# A nanobody against a PRC-barrel protein

The starting design is a 117-residue nanobody that sits across strands and loops of its target, a PRC-barrel domain-containing protein from Flavobacteriaceae. All structures and binding outcomes here are computed, and none has been measured.

Target: MDTKQRNLYRLDELSDYKIASNYSDVRGWKIVDADNRTIGTIDNLWVNKDMQRVIYLDVKVDKKLIEDGRKEVHDAIAYDNGKEFVYKDGDSHIIIPIGSVNINKDTKIVMANSIGYDTFRNTSRYNSQDKFDRNYERNVMRSYYPSNDPEFYDSDDDKFYNRREFENHL

Starting design: EVQLVESGGGLVQPGGSLRLSCAASGGTISNSIMGWFRQAPGKEREFVAAILQSAEITAYADSVKGRFTISADNSKNTAYLQMNSLKPEDTAVYYCAKANSSNSYDWGQGTLVTVSS

Co-folded model of the target and the binder:
Amino acid sequence: MDTKQRNLYRLDELSDYKIASNYSDVRGWKIVDADNRTIGTIDNLWVNKDMQRVIYLDVKVDKKLIEDGRKEVHDAIAYDNGKEFVYKDGDSHIIIPIGSVNINKDTKIVMANSIGYDTFRNTSRYNSQDKFDRNYERNVMRSYYPSNDPEFYDSDDDKFYNRREFENHL
Amino acid sequence: EVQLVESGGGLVQPGGSLRLSCAASGGTISNSIMGWFRQAPGKEREFVAAILQSAEITAYADSVKGRFTISADNSKNTAYLQMNSLKPEDTAVYYCAKANSSNSYDWGQGTLVTVSS
Repeated sequence: MDTKQRNLYRLDELSDYKIASNYSDVRGWKIVDADNRTIGTIDNLWVNKDMQRVIYLDVKVDKKLIEDGRKEVHDAIAYDNGKEFVYKDGDSHIIIPIGSVNINKDTKIVMANSIGYDTFRNTSRYNSQDKFDRNYERNVMRSYYPSNDPEFYDSDDDKFYNRREFENHL
Repeated sequence: EVQLVESGGGLVQPGGSLRLSCAASGGTISNSIMGWFRQAPGKEREFVAAILQSAEITAYADSVKGRFTISADNSKNTAYLQMNSLKPEDTAVYYCAKANSSNSYDWGQGTLVTVSS
């Protein structure tokens, strides 16, 4: 159990920090997939405080994407394991690496051109009040980038986040 | 290849209205960012408005908010710009644009709008 220091923080938690002037602060912007279908809205940014880097978009998932994902899972196989999700309405989030998107500054649209709608539909969610662990990050990143060398997903923070998918070009 | 043809430009008095059309061929507009840009004489081309209909997103430059409305008719494969309360500073060549896969725009030939007192 890691008790010393959180790896990632929501930027809103860090009152002394802001996005540097040569980068776009995309909080509040809409995000779409490669086919221009709505994924959600960027609610916050996940930052690594020690590295002073933005790592992930904290995306509040669009209601239609939640419904499409639940329907697809339900239709595939009957689920009778006795456990059901209970969401607060509109409180379903996913992460997207900061380097996995482009932006259109004119429209304030973030575009996840390398990751498709179906991948996002099947991505595990977290609640806005929860934090996630490295296992969640690994599972999501494997889902987004199945062709990447599996060995990189077991690396420490310095190597894990030292990848093209985490480079902030926004 | 997508071809974009603007129409509806002309001469109008201040306070008047015009509706620009952008007919697309060689590709559909329903899943694409469609936009209007304008270029006044001696100035850089500037963003005016955009629509992404599949995601129900519209965007406007501050200088035209409340006066201009972008829309699209997918059955006619046509984007529109309704321009109300026109001012002399709105005088420009207006270009229709469609975002493409290379993170750029395909451009129409332009239509001239002149607002003169």

Numbering is sequential along each chain, not by an antibody scheme. Residues belong to the binder unless assigned to the target.

N31 in CDR1 and S54 in CDR2 hydrogen-bond to target N36, with L52 alongside. I33, L52 and I57 gather around target I109, and I57 also reaches target K30. Framework F47 rests against target D106, A59 meets target T107, and Y105 in CDR3 hydrogen-bonds to target N104. This is our first reference, meaning the best design so far, on which each new design is built.

## CDR1 and its neighbours

Design 1 combines N31->A and L52->N. In silico, the pair should lower affinity greatly. N31 bonds to target N36 through its backbone, which alanine retains, whereas asparagine at 52 puts a polar group where leucine covers target N36 and I109. Lost packing is plausible, but the variant cannot be placed reliably.

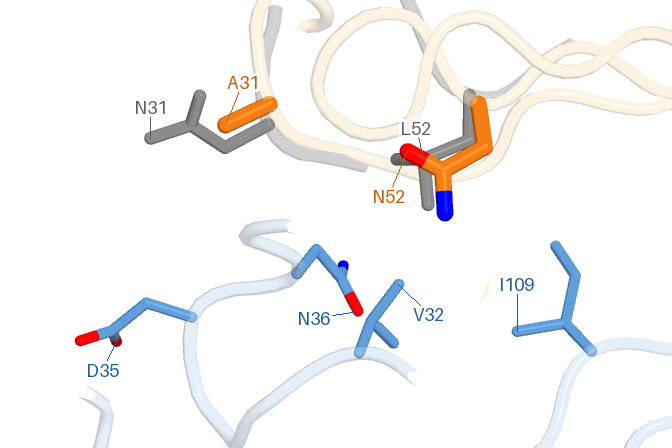
L52->N and N31->A overlaid on the reference pose near target V32, D35, N36 and I109, with old side chains gray, new ones orange and target residues blue. In every panel, a dashed line is a polar contact in that particular model; a bond that most other predictions lack is treated as absent in the text.

Design 2 carries I33->V and N103->L. It seems from the prediction to bind less strongly than the reference. Valine is one carbon smaller and may reach target I109 less well, while the original N103 only grazes target N102 and M111. The new contacts are uncertain.

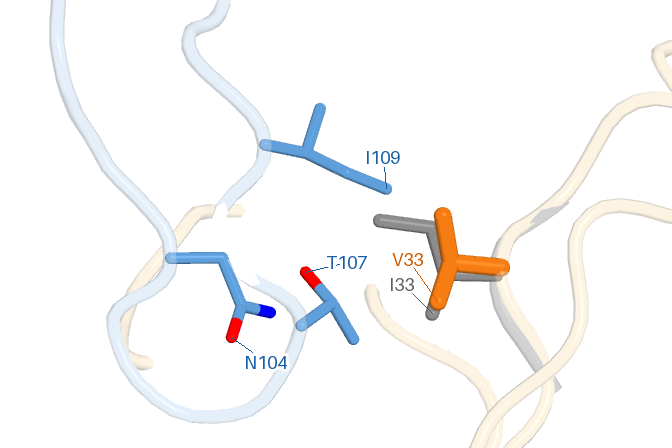
I33->V overlaid on the reference pose near target N104, T107 and I109.

Design 3 brings N31->F, S102->G and Y105->L. By the model's reckoning, it is a weaker binder. S102 has no stable contact, but N31 bonds to target N36 and Y105 to target N104. Leucine's side chain cannot hydrogen-bond, which may matter, though no dependable pose emerges.

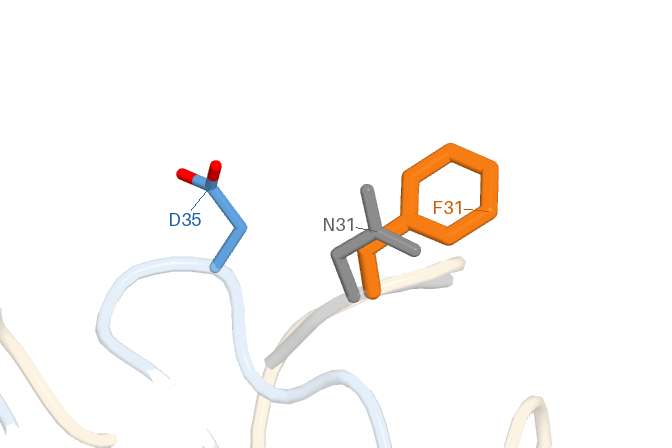
N31->F overlaid on the reference pose beside target D35.

Design 4 pairs S30->K with S54->A. Binding is predicted to be severely impaired. S30 has no regular partner, whereas alanine at 54 lacks the hydroxyl that bonds to the backbone of target N36. With the pose unresolved, neither mutation can be singled out.

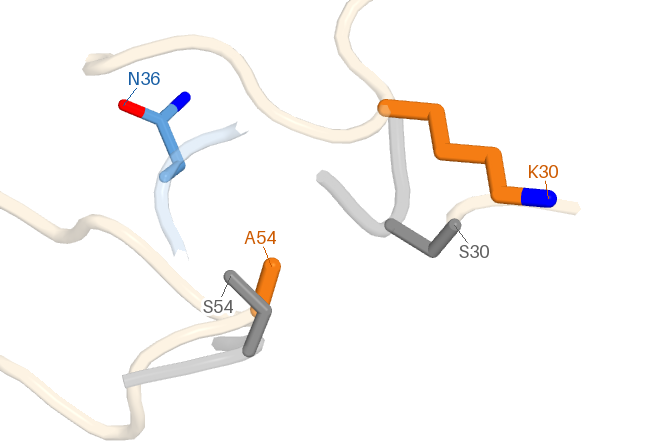
S54->A and S30->K with target N36.

## Around target I109 and N36

Design 5 makes S32->T and I33->D. In silico, these should lower affinity sharply. S32 merely brushes target N36, but I33 lies against target I109, where burying a charged aspartate would probably be costly. No reliable structure confirms this.

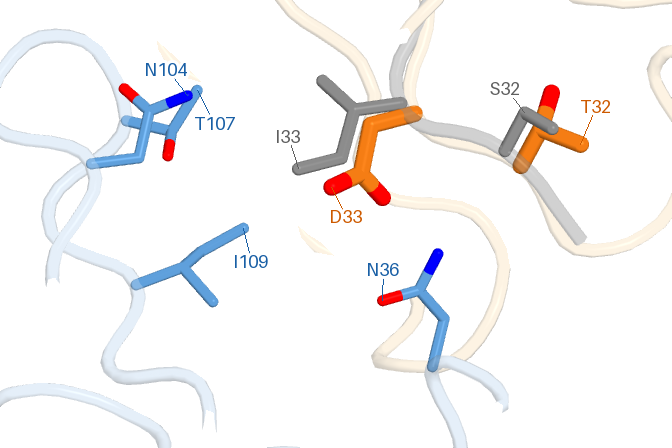
I33->D and S32->T overlaid on the reference pose near target N36, N104, T107 and I109.

Design 6 combines I33->Q, A50->K and I57->Y. As modelled, it seems to bind far less strongly. Both isoleucines touching target I109 are replaced, and a long lysine enters where alanine just reaches target T107. The pose is uncertain, so crowding and lost hydrophobic contact remain inferences.

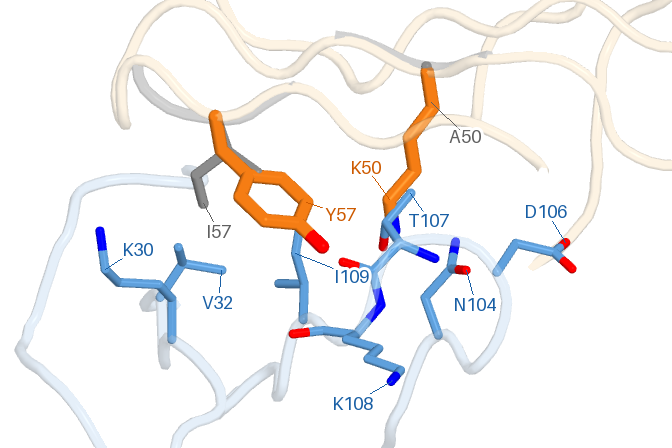
I57->Y and A50->K overlaid on the reference pose near target K30, D106, T107 and I109.

Design 7 carries I33->M, A59->Q and N103->W. By the model's reckoning, it is a much weaker binder. Longer side chains replace those against target I109 and T107 and near target M111. They may not fit, but the model cannot settle where they go.

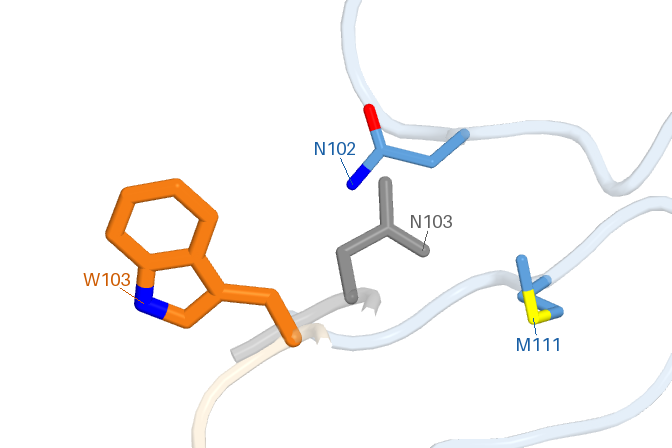
N103->W overlaid on the reference pose near target N102 and M111.

Design 8 pairs L52->Y with A55->H. Computed binding is heavily impaired. L52 nestles against target N36 and I109, and A55 skims target V32, N36 and T38. Two rings could overcrowd this patch, although their placement is unresolved.

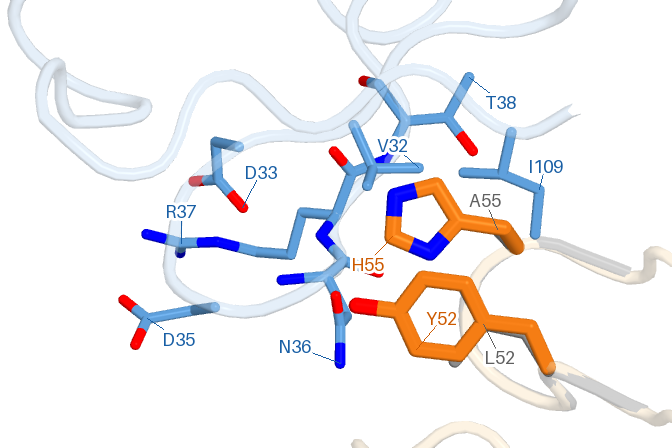
A55->H and L52->Y overlaid on the reference pose near target V32, N36, T38 and I109.

## Across the three CDRs

Design 9 brings N31->R, A55->G and A99->V. In silico, they should raise affinity, and all three enter the reference. R31 keeps the backbone bond to target N36, despite sitting near the like charge of target R37. G55 retains only a light touch on target T38, and V99 now grazes target N104 and T107, where alanine has no stable contact.

Elsewhere, I33 gains packing against target N36, as do F47 and A50 against target T107. L52 loses its contact with target I109, and S54 its hydrogen bond. The binder may be settling differently, but no single mutation can take the credit.

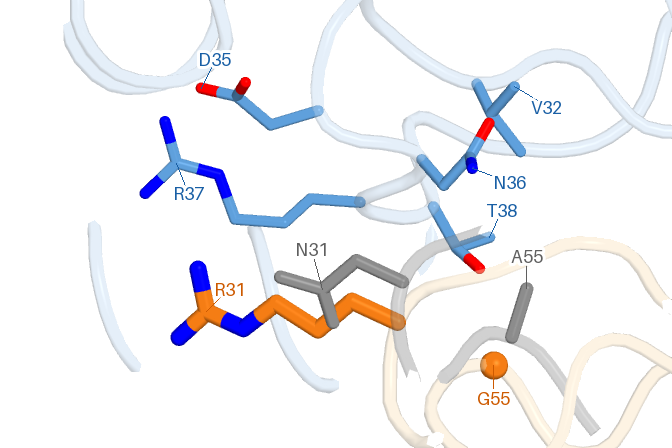
N31->R and A55->G with target V32, D35, N36, R37 and T38.

Design 10 makes only I33->R. It seems, computationally, to bind far less strongly than the new reference. Isoleucine fits against target N36 and I109, while arginine yields no trustworthy pose. This isolated change suggests that the site suits a compact hydrophobic residue, consistent with the earlier replacements here.

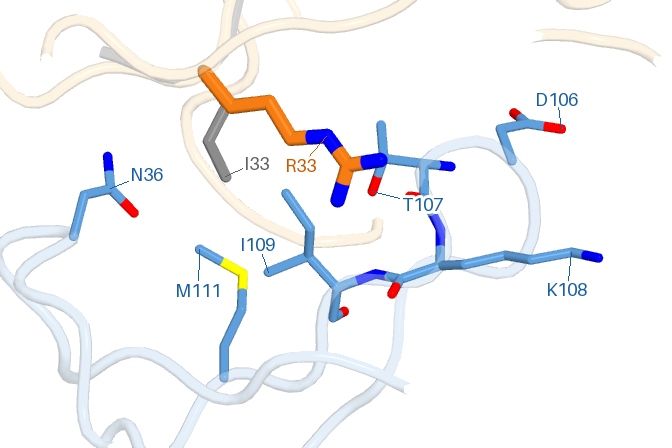
I33->R overlaid on the reference pose near target N36, D106, T107 and I109.

Design 11 makes V99->F. By the model's reckoning, it is a far weaker binder. Valine lightly touches target N104 and T107, whereas phenylalanine presses against target N104 and M111. That added contact does not explain the loss, though the ring might strain the loop.

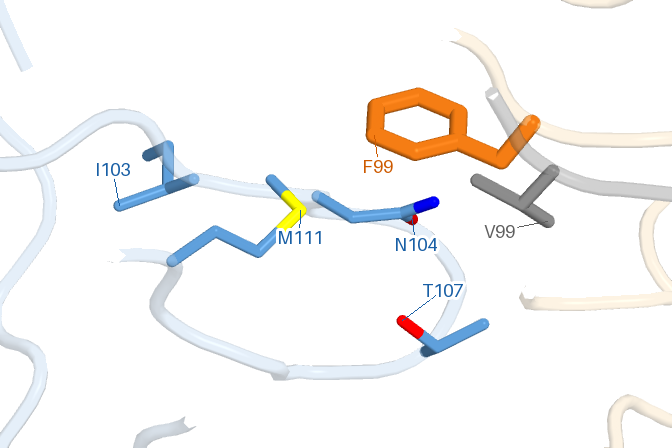
V99->F with target I103, N104, T107 and M111.

Design 12 combines S32->T, A59->V and N103->F. Predicted binding is impaired. Position 32 still brushes target N36, and 103 still lacks a partner. V59 keeps target T107 and adds target K108, and S102 gains a bond to the backbone of target I103. However, I33 loses its packing against target N36, which may outweigh those gains.

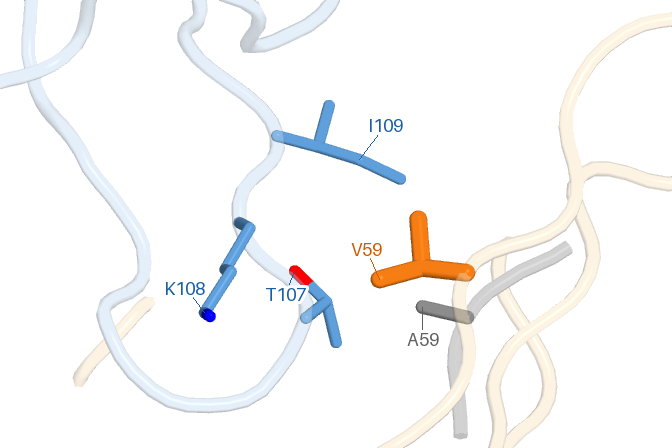
A59->V with target T107, K108 and I109.

## The interface rim and target T107

Design 13 pairs R31->N with N103->G. In silico, this should lower affinity. Asparagine at 31 keeps the backbone bond to target N36 and removes the charge near target R37, while 103 makes no lasting contact either way. The contacts leave this result unexplained.

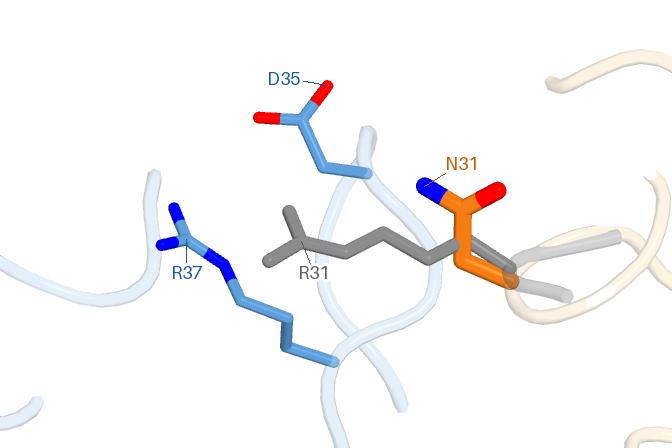
R31->N with target D35 and R37.

Design 14 makes S102->G alone. It seems in the model to bind more strongly, and becomes the reference. Neither residue holds a steady contact in this comparison, so the gain may come from glycine's backbone freedom. Design 3 contains the same mutation, a reminder that a combined result says little about each part.

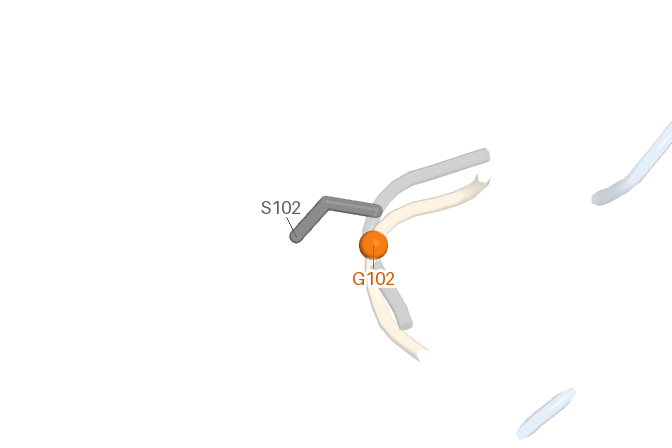
S102->G, with no target residue close enough to draw.

Design 15 carries R31->Q and G55->F. Binding is expected to be badly impaired. In the reference, R31 bonds to target N36 and G55 skims target T38. The new pose is uncertain, but as in design 8, a ring at 55 may lack room.

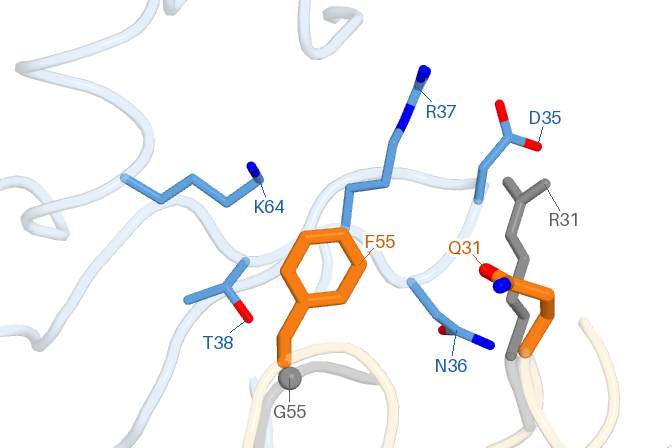
G55->F and R31->Q with target D35, N36, R37, T38 and K64.

Design 16 pairs S32->A with A50->S. In silico, these should raise affinity, and both are kept. Position 32 still grazes target N36, and 50 still rests against target T107. One hydroxyl is removed and another added, but these contacts do not reveal why that helps.

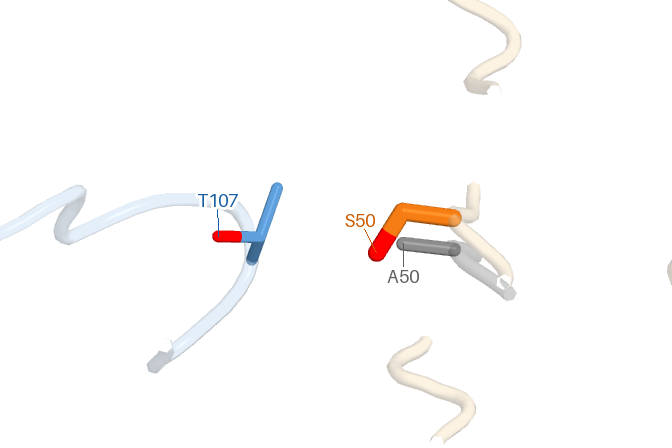
A50->S with target T107.

## The whole interface

Design 16 is the best overall, with a confidently modelled interface and far better predicted binding than the start. It carries N31->R, S32->A, A50->S, A55->G, A99->V and S102->G.

Final design: EVQLVESGGGLVQPGGSLRLSCAASGGTISRAIMGWFRQAPGKEREFVASILQSGEITAYADSVKGRFTISADNSKNTAYLQMNSLKPEDTAVYYCAKVNSGNSYDWGQGTLVTVSS

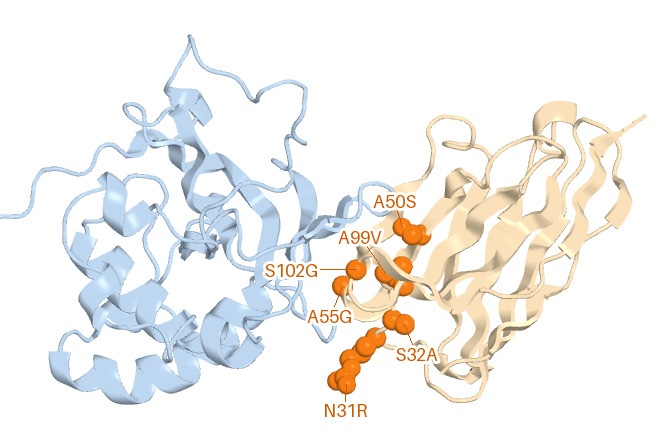
The final complex, with the target pale blue, the binder pale orange and side chains that differ from the start as orange spheres.

The predictions favor an aliphatic cluster of I33, L52 and I57 around target I109, extending to target N36 and K30. Beside it, aromatic F37 and F47 lie against target D106, and small S50 and A59 meet target T107. Hydrogen bonds complete the final interface: the R31 backbone to target N36, the G102 backbone to target N104, and Y105 to target N104 and D106.

The clearest predicted preferences, from single mutations, are isoleucine over arginine at 33, valine over phenylalanine at 99, and glycine over serine at 102. Combined mutations argue more tentatively for keeping L52, I57 and Y105, and for avoiding other replacements at 33, rings at 55 and long side chains at 50 or 59.